Changing a minibinder against a Bacillaceae helix-turn-helix protein

The starting design was a 77-residue helical minibinder that laid its first and third helices against a helix-turn-helix domain-containing protein from Bacillaceae. All structures here were computer models of the binder with its target, and all binding outcomes were predicted from them rather than measured.

Target sequence: MSEEIKNILGQRIKEQRKKLKITNVDIARELNVHKSTVSNWIAGHRVPEAQTLADLAKILNTSQDYLTGKTANPLPFDAVVDVKELLNNRELVYDNKPITDEQRAMFLGVLESIIAPKINNKNK

Starting binder: SRELERRARVALRRLRAFVRNVARDSDRRTRREMMREYRRARRRVRRFARQGDIRAVLRVLIDAEYNALAIKAEANQ

In silico complex, binder last:
């Protein structure tokens, strides 16, 4: 169990670092830790403490749950702020596997039901 | 929070339809796994909607959609 988390963490740190085109040195600088600490996380030797993990997730534009394998959703914890962007850019829904246009529309339709503004015409 | 509960009911119907669409060509085991994840999300959405926590509702819905896609992708490997 602990080994699984270490492996998932390392894989997902590498993944997110690559997407953002930043280095271990960049991460270390932002977290005010030595670069070997970041290397140890990626290699699966250590897991950051809870606060450091939260800070790391912010730097990597993702969530603690994603980094530890609790979700497949890579979006940051506060991605709700970006839901309008998600609705305006249909390409962002799922970047690694094909999703049909129908499925993308359904995905977005779930979110629209929550965030849609009220329309005055509906208040006869 | 009554408005959010009403919107959550609609969102959950749409989420169920989405999950069923993703599972359409999957075997029985994979479809059961996706439906279990849907039911877990449904319970959490209902709870957060009663609390008026819009951000938590959206997060659970998005998580559930990505998790269904991930289960589908894993089954195809």

The binder's first helix ran along the target helix spanning Glu102 to Ile115. Its third helix covered the hydrophobic residues Phe107, Val110, Leu111 and Ile114 of that same helix, and also reached the target loop from Thr71 to Phe77. Each step below altered the binder and was compared with the parent sequence, meaning the best design up to that point.

Step 1. Val10Arg left predicted binding unchanged. Both side chains rested against target Ser113, so this first-helix position seemed to tolerate a long, charged residue. Hydrogen bonds came and went elsewhere without net benefit, and the valine stayed.

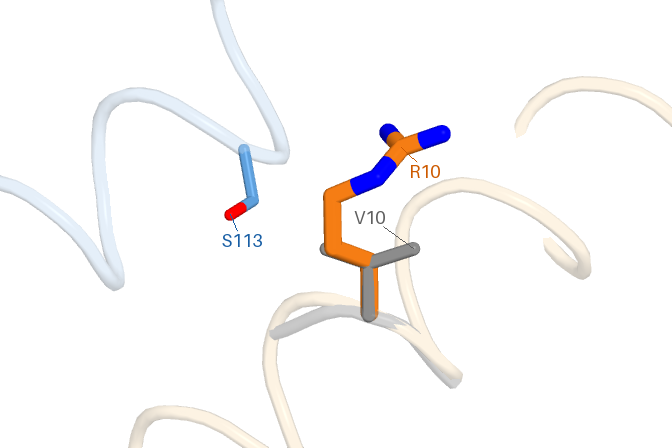
Val10Arg beside target Ser113, with the old side chain in gray, the new one in orange and target residues in blue. Only one of the repeated predictions is pictured each time, with dashes for its possible hydrogen bonds; some don't hold up in repeat predictions, and the text doesn't count them.

Step 2. Arg55Asp + Arg59Gln scored about level with the parent sequence. On the third helix, Arg55 had only grazed target Asp78 and Val80, while Arg59 had leaned on target Phe77. Both replacements made just glancing contact with this region. Neither arginine had a polar partner in this model, which may explain the tolerance. The pair was not kept.

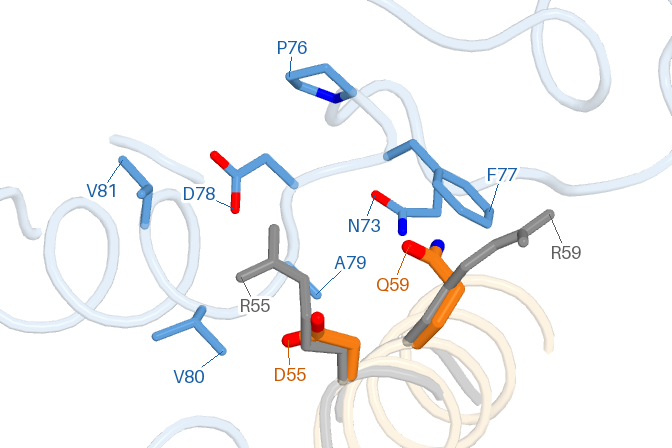
Arg55Asp + Arg59Gln near target Phe77, Asp78 and Val80.

Step 3. With Leu58Tyr + Ala70Trp, predicted binding was unchanged. Tyr58 kept the leucine's contacts with target Ile114 and Ile115, reached Leu111 and hydrogen-bonded to the target backbone at Val81. Trp70 lay against target Ala72, which the alanine had only brushed. Binder Arg59 also picked up hydrogen bonds to the target loop. The added contacts brought no advantage, and both changes were dropped.

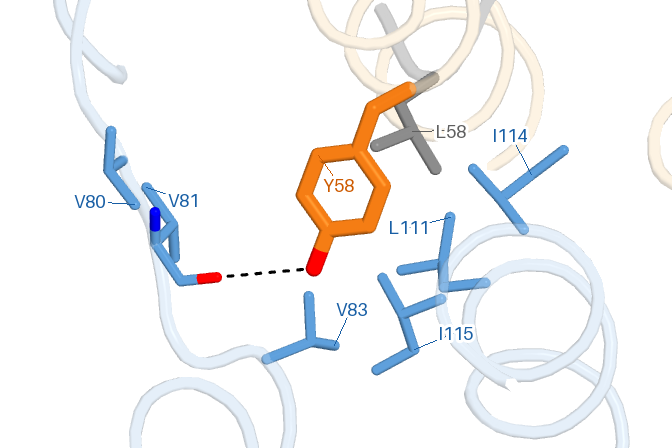
Leu58Tyr among target Val81, Leu111, Ile114 and Ile115.

Step 4. Ala11Ile was strongly disfavored by the calculation. The first-helix alanine had sat against target Ile114, with its backbone hydrogen-bonded to target Ser113. The variant could not be placed reliably on the target. A plausible reading is that the helices approach too closely here to admit a branched side chain.

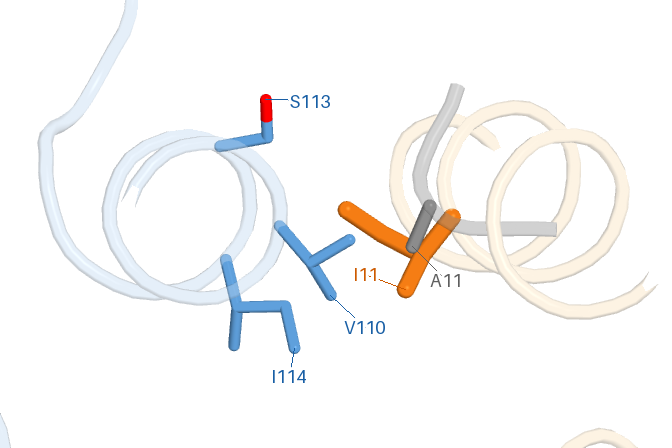
Ala11Ile with target Val110, Ser113 and Ile114.

Step 5. Arg7Tyr scored far below the parent sequence, and its binding arrangement was uncertain. Arg7 had lain over target Ile114 and hydrogen-bonded to the backbone of Ile114 and Ala116. Arginine is well suited to the exposed carbonyls at the end of a helix, and a rigid tyrosine probably could not take over that role.

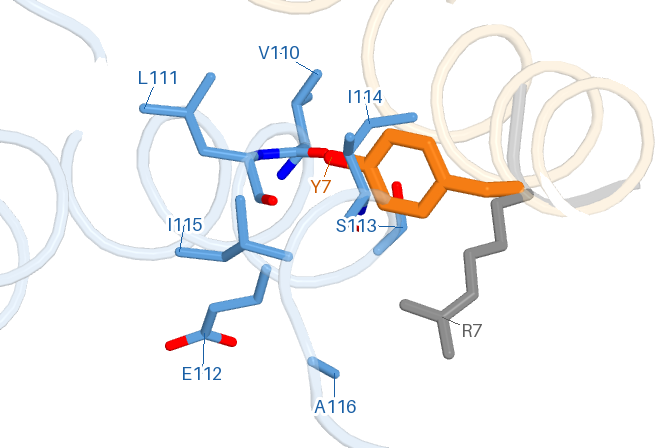
Arg7Tyr, laid onto the parent's pose, near target Ile114 and Ala116.

Step 6. Ala11Glu sharply reduced predicted binding and gave no dependable model of the complex. Glutamate would put a charge where alanine had met target Ile114. Since a hydrophobic replacement had also fared badly, size looked like the shared problem, and Ala11 remained.

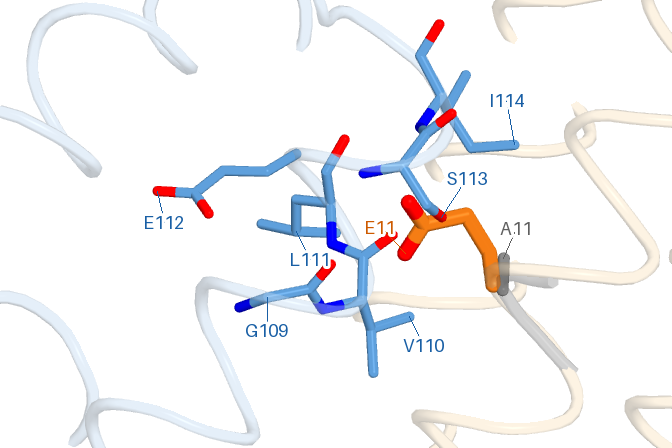
Ala11Glu, laid onto the parent's pose, beside target Ser113 and Ile114.

Step 7. Ala56Tyr improved predicted binding and became the parent sequence. The third-helix alanine had made no consistent target contact, whereas the tyrosine reached target Phe77, a natural partner for an aromatic ring. Binder Arg59 gained hydrogen bonds to target Ser63 and the backbone of Leu75 and Pro76, while binder Tyr66 lost its bond to the target backbone at Leu92. Similar Arg59 bonds had appeared in steps 1 and 3 without benefit, so the new ring contact was the likelier explanation.

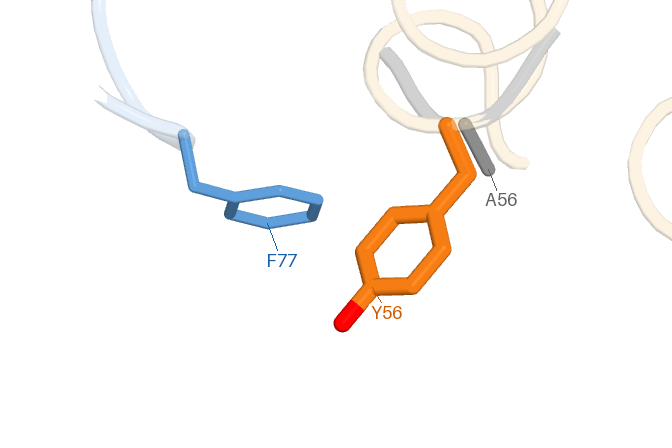
Ala56Tyr next to target Phe77.

Step 8. Glu3Asp made no real difference to predicted binding. Near the binder's N-terminus, the glutamate had contacted target Lys118, which the shorter aspartate hardly reached. That peripheral contact apparently mattered little, and Glu3 was retained.

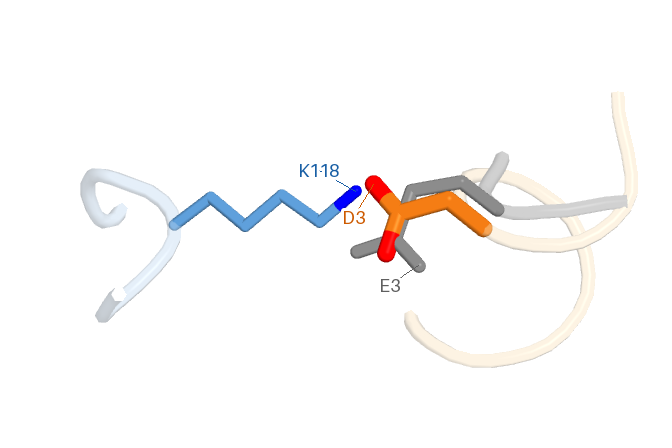
Glu3Asp and target Lys118.

Step 9. Asn67Glu was disfavored by the calculation. The third-helix asparagine had hydrogen-bonded to the backbone of target Ala72, but glutamate only skimmed that residue. Unlike an amide, a carboxylate cannot donate a hydrogen bond, which could account for the loss. Binder Arg59 also let go of target Ser63. The change was discarded.

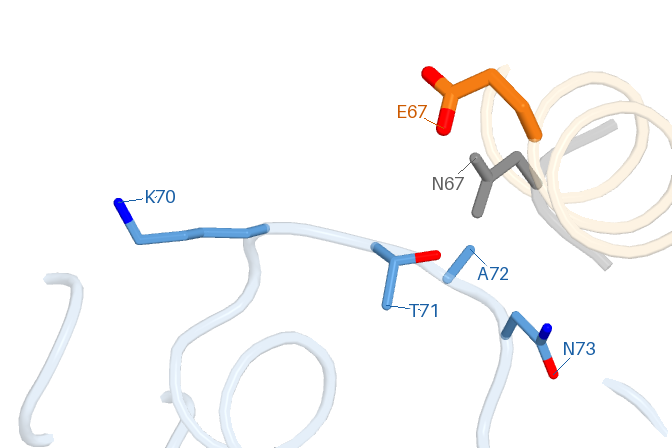
Asn67Glu beside target Thr71, Ala72 and Asn73.

Step 10. For Asp63Asn, predicted binding was reduced, so the aspartate stayed. Both residues hydrogen-bonded from the third helix to target Thr71 and Asn73, and binder Asn67 even gained a bond to Thr71. The contacts did not explain the decline, although a charged acceptor may make stronger bonds here than a neutral amide.

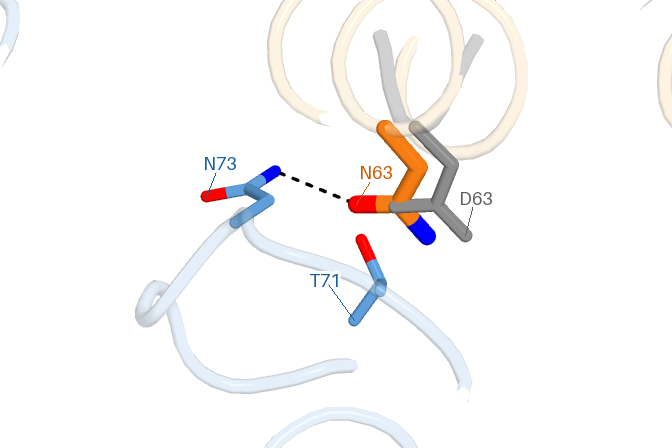
Asp63Asn with target Thr71 and Asn73.

Step 11. Ile62Leu scored about the same as the parent sequence and was not adopted. Isoleucine had rested on target Leu111, and leucine extended that contact to Asn73 and Phe107, while binder Arg59 lost its bond to target Ser63. Touching more of the target from mid-helix gave no net gain.

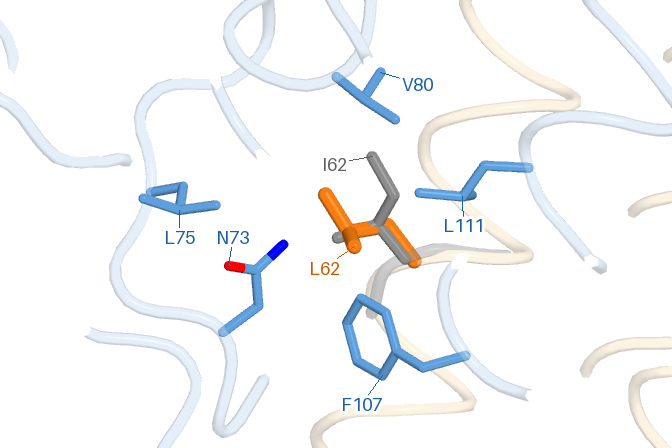
Ile62Leu among target Asn73, Phe107 and Leu111.

Step 12. Ile62Thr was favored by the calculation and was carried forward. Threonine gave up the isoleucine's packing against target Leu111, only lightly touching it and nearby Asn73, Val80 and Phe107. The contacts offered no clear reason for the gain. Perhaps a smaller, partly polar residue suited this border between the target's loop and hydrophobic helix better than isoleucine or leucine.

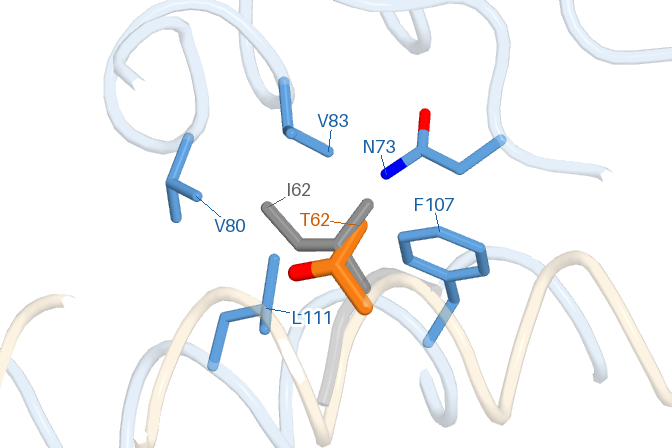
Ile62Thr among target Asn73, Val80, Phe107 and Leu111.

Step 13. Arg59Tyr scored below the parent sequence and was set aside. Tyrosine still lay against target Phe77 and reached Val80, but the arginine's hydrogen bonds to target Ser63 and the Leu75 and Pro76 backbone were gone. Binder Arg7 also lost its bond to target Ala116. Ring packing seemed a poor substitute for donors facing this loop.

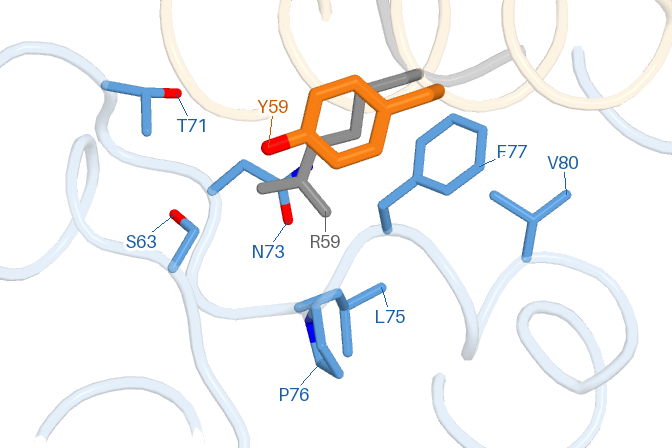
Arg59Tyr near target Ser63, Leu75, Pro76, Phe77 and Val80.

Step 14. Leu15Val + Glu65Met improved predicted binding, and both entered the parent sequence. On the first helix, Val15 met target Val110 as the leucine had. On the third, Met65 covered target Phe107 and Val110 as the glutamate had, but without holding a charge against hydrophobic side chains. That is an appealing explanation, though neither change was tested alone. Elsewhere in the binder, Thr62 settled against target Phe107, Arg59 added a bond to the Phe77 backbone, and Arg14 traded packing for a hydrogen bond to target Ser113.

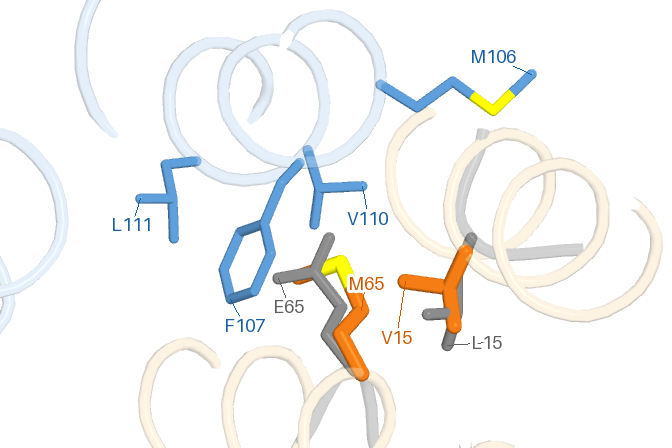
Leu15Val + Glu65Met beside target Phe107 and Val110.

Step 15. Arg59Tyr + Asp63Asn greatly reduced predicted binding. Tyr59 found a hydrogen bond to target Asp65, but lost the arginine's bonds to target Ser63 and the backbone from Leu75 to Phe77. Asn63 kept its bonds to target Thr71 and Asn73 and removed a negative charge near target Asp65. Any relief from that repulsion was evidently insufficient. Each change had been disfavored alone on an earlier parent sequence, and the pair was not kept.

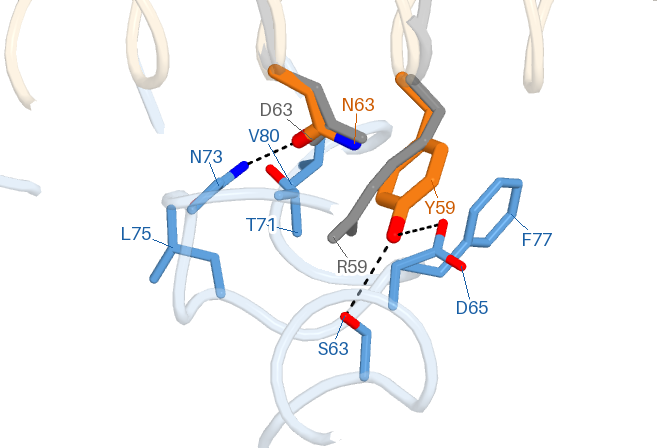
Arg59Tyr + Asp63Asn near target Ser63, Asp65, Thr71, Asn73 and Phe77.

Step 16. Arg55Asn scored below the parent sequence, so the arginine stayed. By now Arg55 lay against target Phe77 and formed a salt bridge with target Asp78. The short, neutral asparagine lost the bridge and scarcely reached Phe77. Those contacts had been absent at step 2, which may be why the arginine seemed dispensable then.

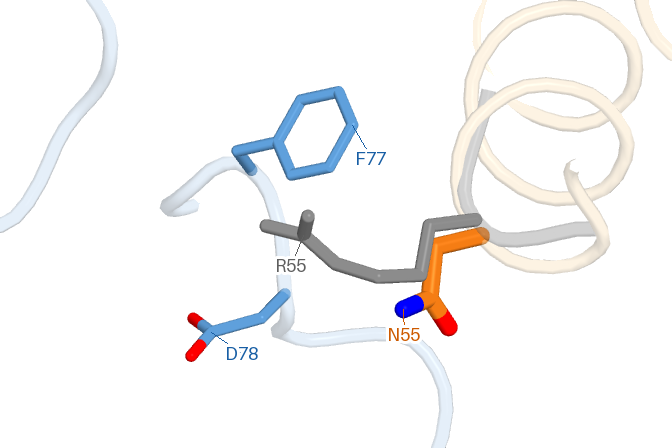
Arg55Asn with target Phe77 and Asp78.

Step 17. Arg59Gln was heavily disfavored by the calculation and was dropped. Glutamine stayed against target Phe77 and bonded to the Asp78 backbone, but did not replace the arginine's bonds to target Ser63, Leu75, Pro76 and Phe77. The same change had been tolerated alongside Arg55Asp in step 2, before that network appeared, suggesting that the value of Arg59 depended on its surroundings.

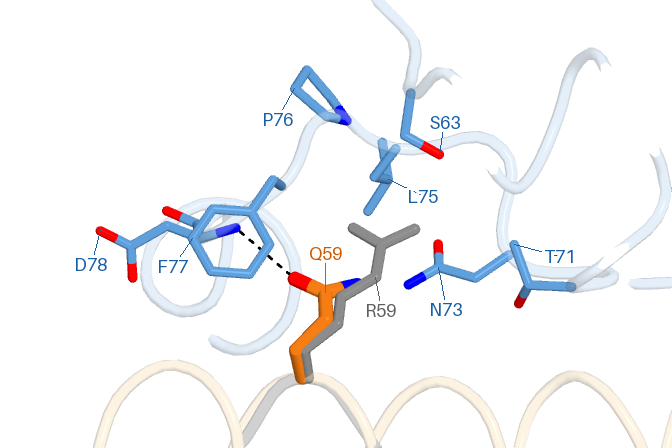
Arg59Gln near target Ser63, Leu75, Pro76, Phe77 and Asp78.

The best design overall came from step 14 and carried Leu15Val + Ala56Tyr + Ile62Thr + Glu65Met. Its predicted binding was far better than that of the starting design, and its interface was modeled with confidence.

Final binder: SRELERRARVALRRVRAFVRNVARDSDRRTRREMMREYRRARRRVRRFARQGDIRYVLRVLTDAMYNALAIKAEANQ

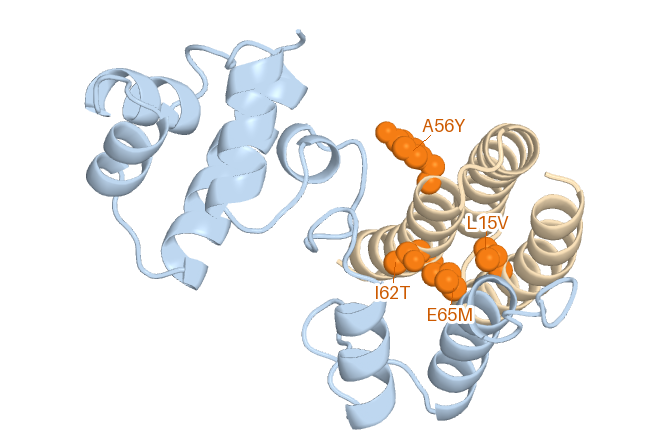
The final complex, with the target in pale blue, the binder in pale orange and side chains that differ from the start as orange spheres.

Against the target helix, the predictions favored a close, largely hydrophobic fit. Binder Val15, Phe18, Leu58, Leu61 and Met65 covered the face formed by target Phe107, Val110 and Ile114, though Phe18 and Leu61 were never varied and Val15 and Met65 were favored only as a pair. Binder position 11 did best with a small alanine, and position 7 with an arginine reaching the backbone at the helix end.

Along the target loop, the predictions favored an aromatic residue at binder position 56 for Phe77, arginine at 55 for Asp78, and arginine at 59 for Ser63 and the loop backbone. They also favored aspartate at 63 for target Thr71 and Asn73, asparagine at 67 for the Ala72 backbone, and a compact threonine at 62. The things to avoid were bulk at position 11, loss of the arginines once they were engaged, neutralizing Asp63 and placing an acid at 67. Extra contact alone was no guide to better predicted binding.